# Side-chain replacements in a minibinder against a YqeG family phosphatase

The target is a YqeG family HAD IIIA-type phosphatase from a Nitrospirota bacterium.

Target sequence: MNKFSVITLAWRLAKPLDERLNAPIYVEELTEERFRKLGAGAVVLDHDGVLGPSRSDAPDETGIKILNGAVKAFGAGKVFVLSNTSSKREIREQRYENLVDGVRYIKSEKKPDPAGLGIASDLCKIDIRKIAVIDDGLLTGILMALSSGAIPVYAKRKRMSENLFAKTVRLSTTWPQIMCVRFLKRVREVWS

Starting minibinder: MKITKKNSLKEYLDFAEYILELFQDSEEFAYKVEEGEASEEEKEEFFEYVRRIKEAYLDFMRE

The predicted pose of the binder on its target:
Amino acid sequence: MNKFSVITLAWRLAKPLDERLNAPIYVEELTEERFRKLGAGAVVLDHDGVLGPSRSDAPDETGIKILNGAVKAFGAGKVFVLSNTSSKREIREQRYENLVDGVRYIKSEKKPDPAGLGIASDLCKIDIRKIAVIDDGLLTGILMALSSGAIPVYAKRKRMSENLFAKTVRLSTTWPQIMCVRFLKRVREVWS
Amino acid sequence: MKITKKNSLKEYLDFAEYILELFQDSEEFAYKVEEGEASEEEKEEFFEYVRRIKEAYLDFMRE
């Protein structure tokens, strides 16, 4: 999906995007119990800034704990990881397979393109409307969820051991998305 | 930036697209660093660029 298509979609959905931005959760709070309360039958999670540091090859210890909770809540084959970091697809797929039972790493078109969400739906036979998308990217995962009718869960890590490079990448990707949503919301207020 | 109907909607949507282009450039640079293809000068430029994004975001949020 090109950037013009993303902006058009974000313009249409500026209000619900802003609502999610104002109501984030901390990923660490997602226990088995909290997963069960999402109203979902399956879950798709981001990697970067959610399950581990940006550009990392594998989930960190907290990320593994969160994934195990999701597997307990939804069952094996109902928990997926979907990331826009395409250069890490092969190494991450191998690492997730070795580290967490019941979780599948999806290789697909970049979010907000719904292809990866569609793959998850097809693999687990759960309607997209019953899939929760847990992501720290307003114009990637959250926009994908909103535009597809999935359950958007805007999430961020409270604590993460990350080096300066990883932190810089994370902030360079998340801050422009936040700024864009705030900006589009203000523009839409003038035009409504 | 003050948002008024004196500017066209297209102008504002074009600015939003510019904001998004900022993070695409940083992702390409991150890959270049991982491949060992970035000079020390280029790495310094990247950190300064991200610092400028932080400042712009914080200034925008104060309005």

Every structure and outcome here comes from computation, and none reflects a measured affinity.

## Y12F+E34Q

The mutant Y12F+E34Q is expected to be a much weaker binder than the starting design, our initial reference. There, binder Tyr12 lies against target Phe183, Val187 and Trp191, and binder Glu34 forms a salt bridge with target Arg55. The replacements remove a hydroxyl and a charge, but the mutant cannot be placed reliably, so we cannot tell which loss matters.

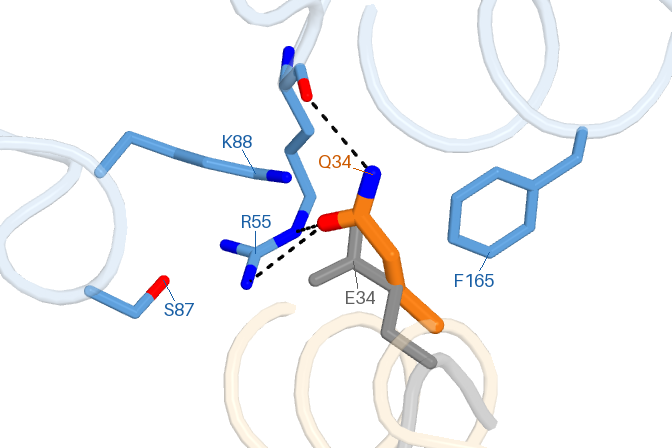
E34Q, with the old side chain in gray, the new one in orange, and target Arg55, Ser87, Lys88 and Phe165 in blue. Only one of the repeated predictions is pictured each time, with dashes for its possible hydrogen bonds; the text goes by what most predictions agree on, which may be fewer bonds.

## Y31F

Y31F is predicted to be deleterious. Tyr31, in the binder's first helix, touches target Ser87, and phenylalanine keeps the ring without its hydroxyl. That suggests a polar group suits this spot, although the mutant's binding mode is too uncertain to check.

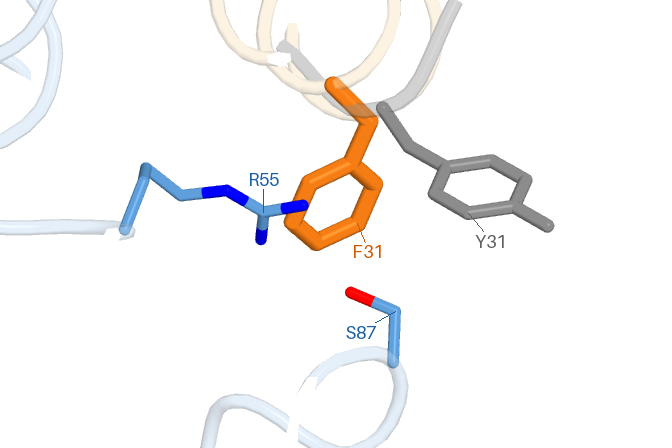
Y31F, laid onto the reference pose, beside target Arg55 and Ser87.

## K5L+K54W

The predicted effect of K5L+K54W is strongly negative. Lys5, in the binder's opening loop, rests on target Val190 and Trp191, and Lys54, in its second helix, on target Trp175. Lysine can cover a hydrophobic surface while keeping its charge in water, which neither replacement can do. Without a dependable model of the complex, that explanation remains a guess.

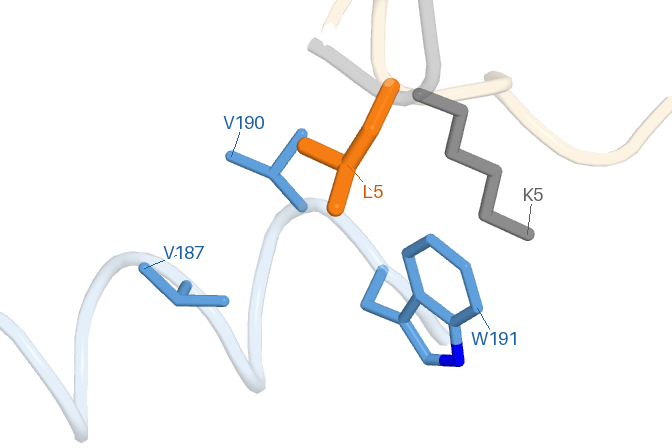
K5L with target Val187, Val190 and Trp191.

## E27P

E27P is computed to be unfavorable. Binder Glu27 only grazes target Thr173, whereas the backbone of Pro27 hydrogen-bonds to target Arg55, and binder Ile19 gains target Phe183. These gains do not explain the result. Proline lacks an amide hydrogen, so the cost may lie in the binder's first helix itself.

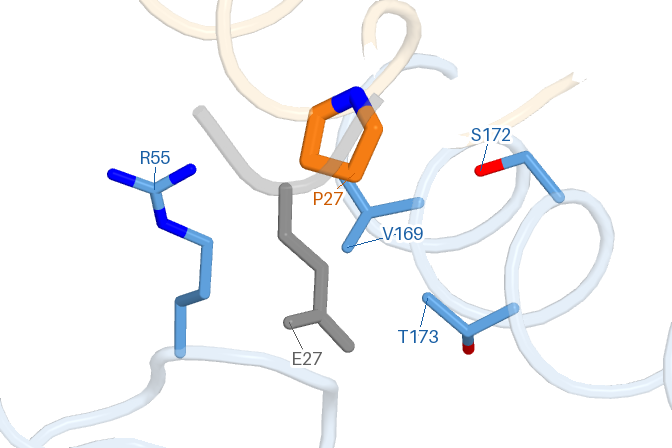
E27P among target Arg55, Val169, Ser172 and Thr173.

## E63Y

With E63Y, the design is expected to be a weaker binder. The binder's last residue, Glu63, pairs with target Arg186, and tyrosine replaces that carboxylate with a bulky ring. No trustworthy pose emerges to show where the ring goes.

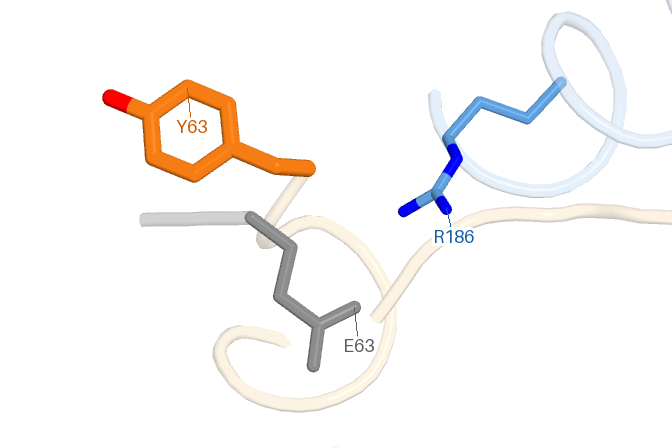
E63Y, superposed on the reference pose, next to target Arg186.

## L9Y+E34K

L9Y+E34K is predicted to be deleterious. Binder Tyr9 keeps the leucine's partners, target Trp11 and Trp191. Binder Lys34, however, gives up the salt bridge to target Arg55 and touches Ala166 instead, and the hydrogen bond from binder Ser26 to target Ser172 disappears. Reversing the charge near an arginine is a plausible cause, though Tyr9 may contribute.

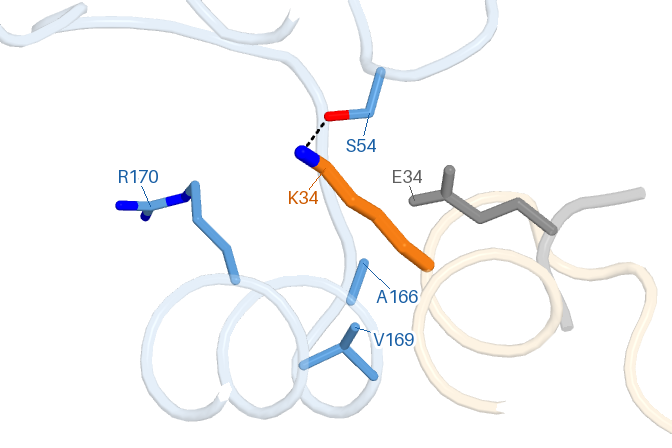
E34K, with the old binder laid onto the new pose, near target Ser54, Ala166, Val169 and Arg170.

## E34N+F47A

For E34N+F47A, the predicted effect is negative. The shorter, neutral Asn34 of the binder meets target Phe165 in place of Arg55. In the binder's second helix, Phe47 covers target Leu164 and Thr168, while alanine makes no lasting contact. Either the lost charge pair or the lost hydrophobic cover could be responsible.

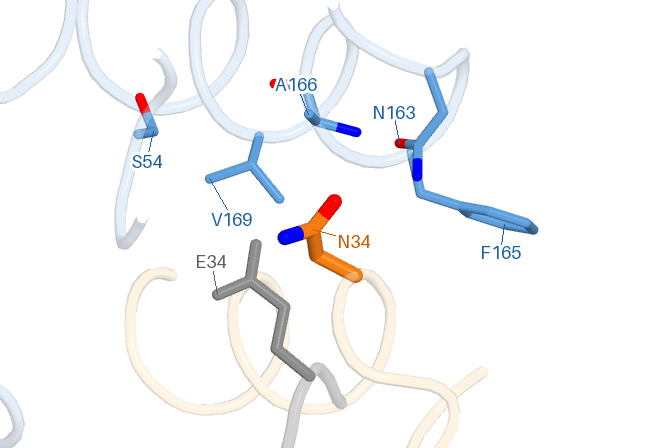
E34N, with the old binder fitted to the new pose, amid target Ser54, Asn163, Phe165, Ala166 and Val169.

## A30G+E34V

A30G+E34V is computed to be unfavorable. Binder Ala30 sits against target Arg55 and Phe165, whereas glycine merely brushes Val169. Binder Val34 finds a hydrophobic patch of target Phe165, Ala166 and Val169, and binder Glu35 takes over the bridge to Arg55. These gains may not offset glycine's poor helix propensity and the separation of binder Leu20 and Phe47 from target Leu139 and Leu164, respectively.

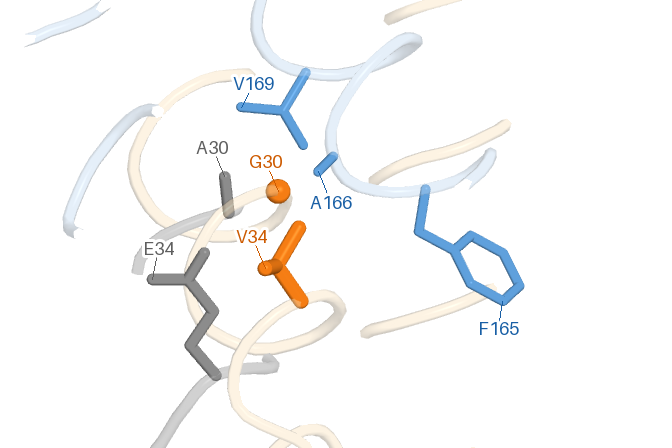
A30G+E34V, with the old binder overlaid on the new pose, beside target Phe165, Ala166 and Val169.

## M1L+Y57F

The M1L+Y57F mutant is expected to be a weaker binder. In the reference, binder Met1 touches target Phe183, and binder Tyr57 lies across target Trp175, Ile178 and Met179. Both replacements are conservative, but the mutant has no well-defined placement, leaving the outcome unexplained.

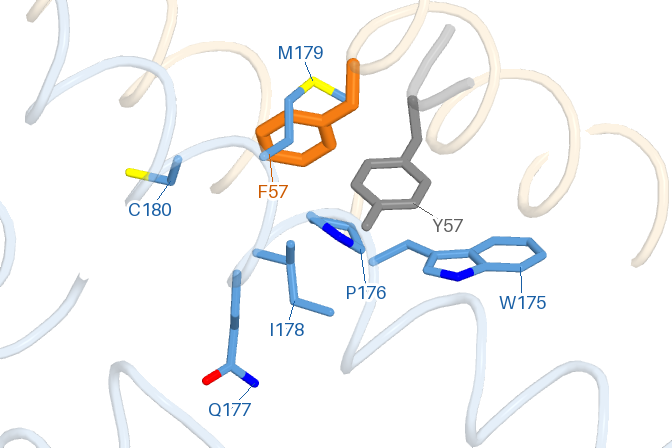
Y57F, laid onto the reference pose, with the target stretch from Trp175 to Cys180.

## F15Y+F60M

F15Y+F60M is predicted to be neutral, so the starting design remains the reference. Binder Tyr15 still touches target Phe183. Binder Phe60 contacts target Met179, Arg182, Phe183 and Arg186; methionine keeps the two hydrophobic partners and adds a backbone hydrogen bond to Arg186. Gains and losses elsewhere appear to balance, and a ring at position 60 seems dispensable.

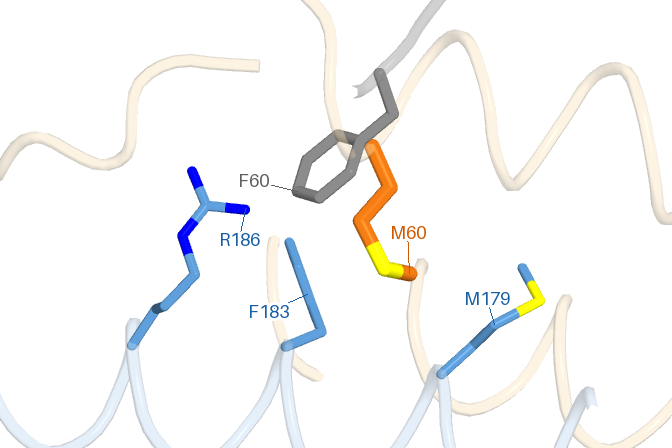
F60M, with the old binder laid onto the new pose, against target Met179, Phe183 and Arg186.

## E17V+F60E

E17V+F60E is computed to be favorable and becomes the reference. Binder Glu17 touches only target Lys3, while valine also reaches the hydrophobic Phe4 and Ile7. Binder Glu60 stays against target Met179 and forms salt bridges with Arg182 and Arg186, offering them a countercharge that phenylalanine cannot. Both replacements make chemical sense, and their contributions cannot be separated.

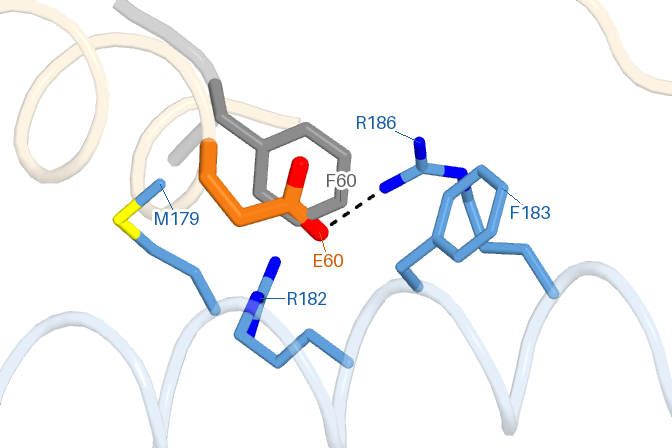
F60E with target Met179, Arg182, Phe183 and Arg186.

## E63Q

The predicted effect of E63Q is positive, and it is carried forward. Binder Gln63 loses the salt bridge to target Arg186 but stays in contact, while binder Glu60 pairs with that arginine and gains target Phe183. With Glu60 present, a second carboxylate may be redundant or repel the first. Glutamine also keeps glutamate's shape, unlike the tyrosine tried earlier.

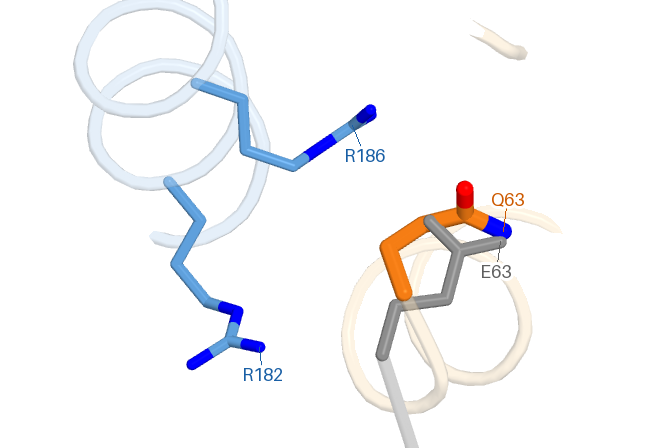
E63Q beside target Arg182 and Arg186.

## I53F+E60D

I53F+E60D is predicted to be strongly deleterious. At binder position 53, phenylalanine keeps target Pro176 but trades Trp175 for Met179. Binder Asp60 bridges to both target Arg182 and Arg186, yet loses glutamate's contacts with Met179 and Phe183. Binder Ile19 also parts from target Met179 and Cys180. Salt bridges apparently cannot compensate for the disturbed packing, whichever replacement causes it.

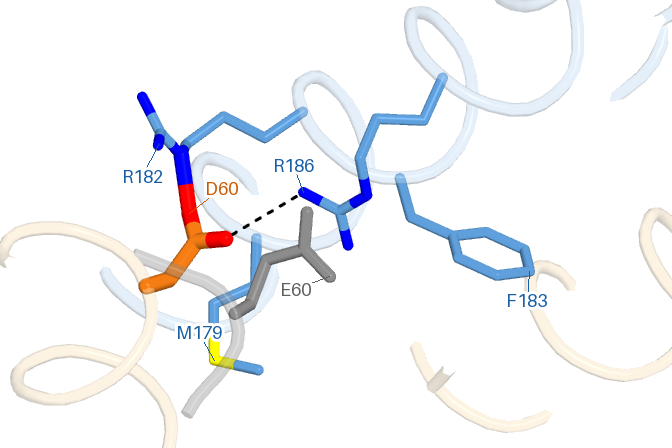
E60D among target Met179, Arg182, Phe183 and Arg186.

## F46V+E60W

F46V+E60W is expected to give a far weaker binder. Binder Phe46 rests on target Thr168, which valine hardly reaches. Binder Trp60 lies against target Arg182, Phe183 and Arg186, but the salt bridge and the Met179 contact are gone. Binder Met1 also releases target Phe183 and Arg186, perhaps because the large indole crowds it.

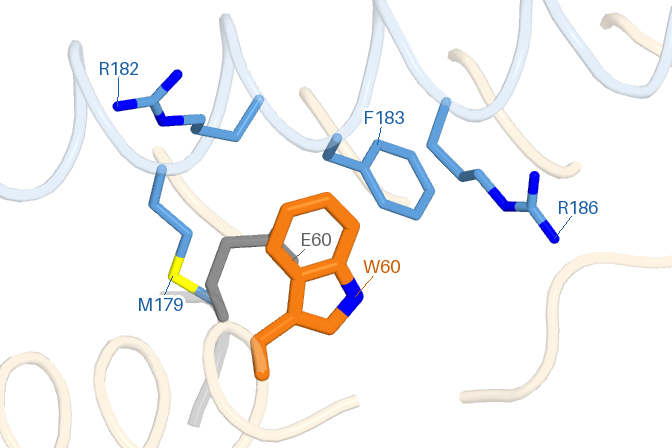
E60W against target Met179, Arg182, Phe183 and Arg186.

## L13V+A16L

The pair L13V+A16L is computed to be highly unfavorable. In the binder's first helix, Leu13 touches target Ile7 and Trp11, whereas valine meets only Phe4. Binder Leu16 adds target Cys180 to alanine's partners, Ile7, Phe183 and Leu184. However, binder Leu9 loses target Trp11 and binder Val17 loses target Ile7. Extra bulk at 16 may wedge the helices apart just as the reach at 13 shortens.

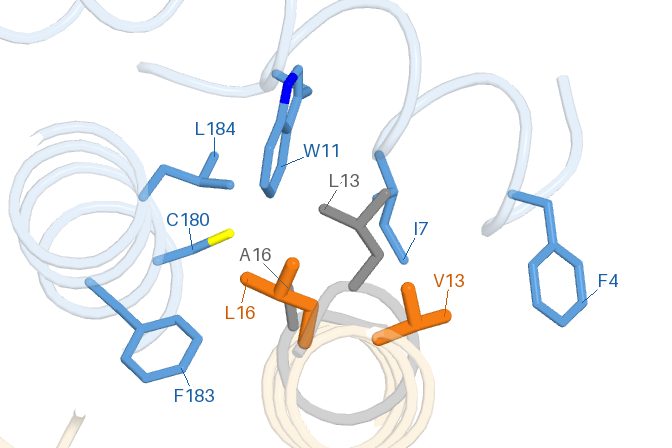
L13V+A16L with target Phe4, Ile7, Trp11, Cys180, Phe183 and Leu184.

## V17E+E60F

V17E+E60F restores two starting residues, and its predicted effect is strongly negative. Binder Glu17 keeps target Ile7 but loses Lys3 and Phe4, and binder Leu20 and Glu21 also lose their packing against Lys3. Binder Phe60 touches target Arg182, Phe183 and Arg186 without any charge pairing. This supports Val17 and Glu60 as a pair, again without separating them.

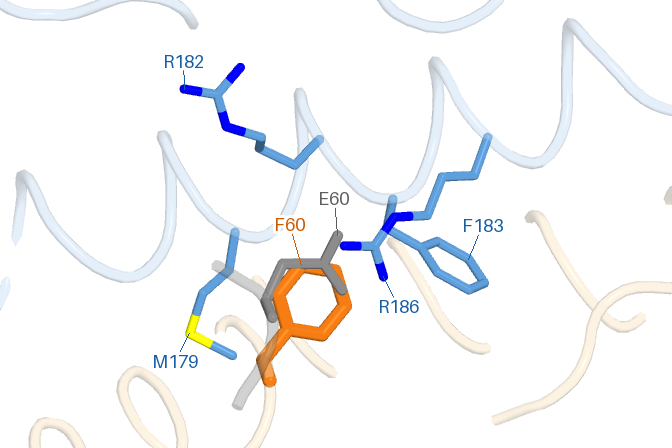
E60F beside target Met179, Arg182, Phe183 and Arg186.

## Y31D+A56L

Y31D+A56L is predicted to be beneficial, and this mutant becomes the reference. Binder Asp31 exchanges tyrosine's contact with target Ser87 for a salt bridge to Arg55, which also gains a hydrogen bond to the backbone of binder Glu27. Binder Leu56 offers target Met179 more hydrophobic surface than alanine does. Either replacement, or both, could outweigh the loss of a bridge between binder Glu34 and target Lys88.

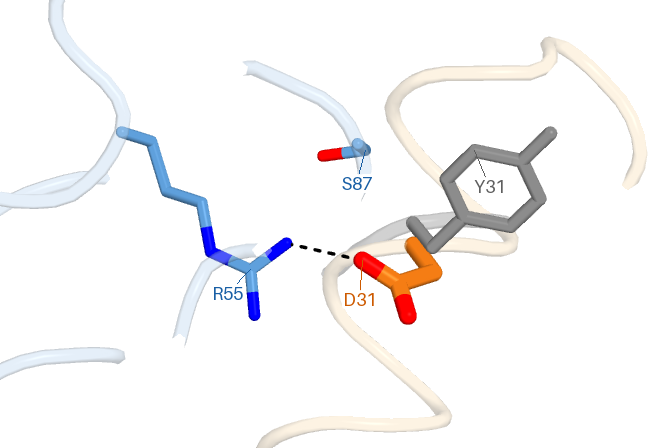
Y31D with target Arg55 and Ser87.

## E21Q

E21Q is predicted to be neutral and is not retained. Binder Gln21 stays against target Lys3 without glutamate's salt bridge. That charge pair probably adds little, as is common where water competes for both partners.

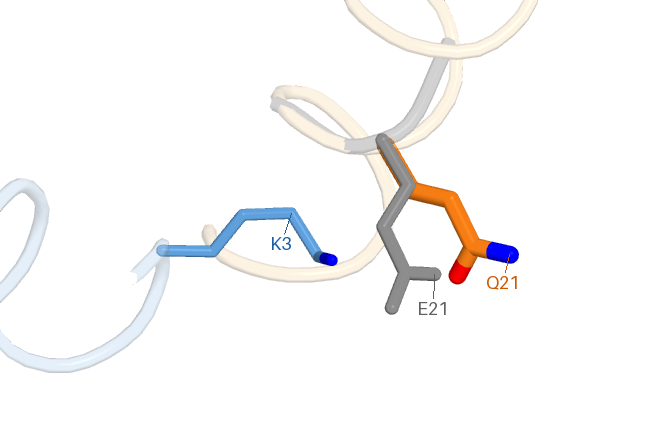
E21Q next to target Lys3.

## E17V+Y31D+A56L+F60E+E63Q

The best design carries these five replacements and is expected to be a much stronger binder than the starting one.

Final sequence: MKITKKNSLKEYLDFAVYILELFQDSEEFADKVEEGEASEEEKEEFFEYVRRIKELYLDEMRQ

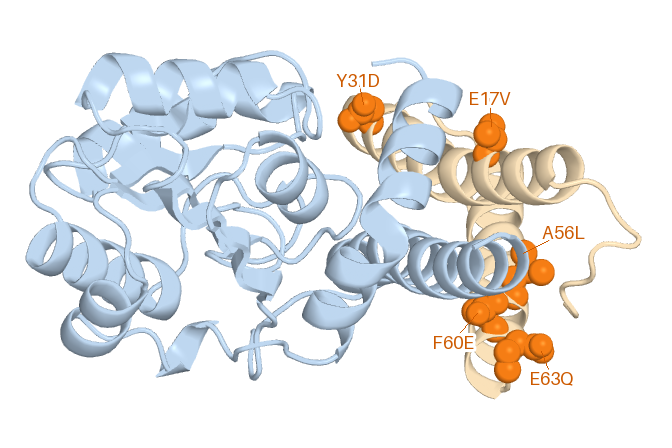
The final complex, with the target in pale blue, the binder in pale orange and the side chains that differ from the start as orange spheres.

The predictions favor a broad hydrophobic face on the binder. Met1, Ile3, Tyr12, Phe15, Ala16 and Ile19 gather around target Phe183. Binder Leu13, Val17 and Leu20 cover the target's N-terminal helix, and binder Phe23 sits against target Thr173, Pro176 and Gln177. From the binder's second helix, Phe46 meets target Thr168, while Ile53, Leu56 and Tyr57 cover the target surface around Trp175 and Met179.

Around that face, they favor acidic side chains opposite the target's arginines: binder Asp31 and Glu34 for Arg55, and binder Glu60 for Arg186, with enough length to reach target Met179 and Phe183 too. Once Glu60 is present, neutral glutamine is preferred at binder position 63, and the charge at 21 appears optional.

In the binder, the predictions argue against proline at 27, phenylalanine at 31 and tyrosine at 63. More tentatively, because these replacements come in pairs, they discourage removing the acid at 34, exchanging Glu60 for an aromatic or aspartate, enlarging 16 or 53, shrinking 13, 30, 46 or 47, and making Lys5 and Lys54 hydrophobic.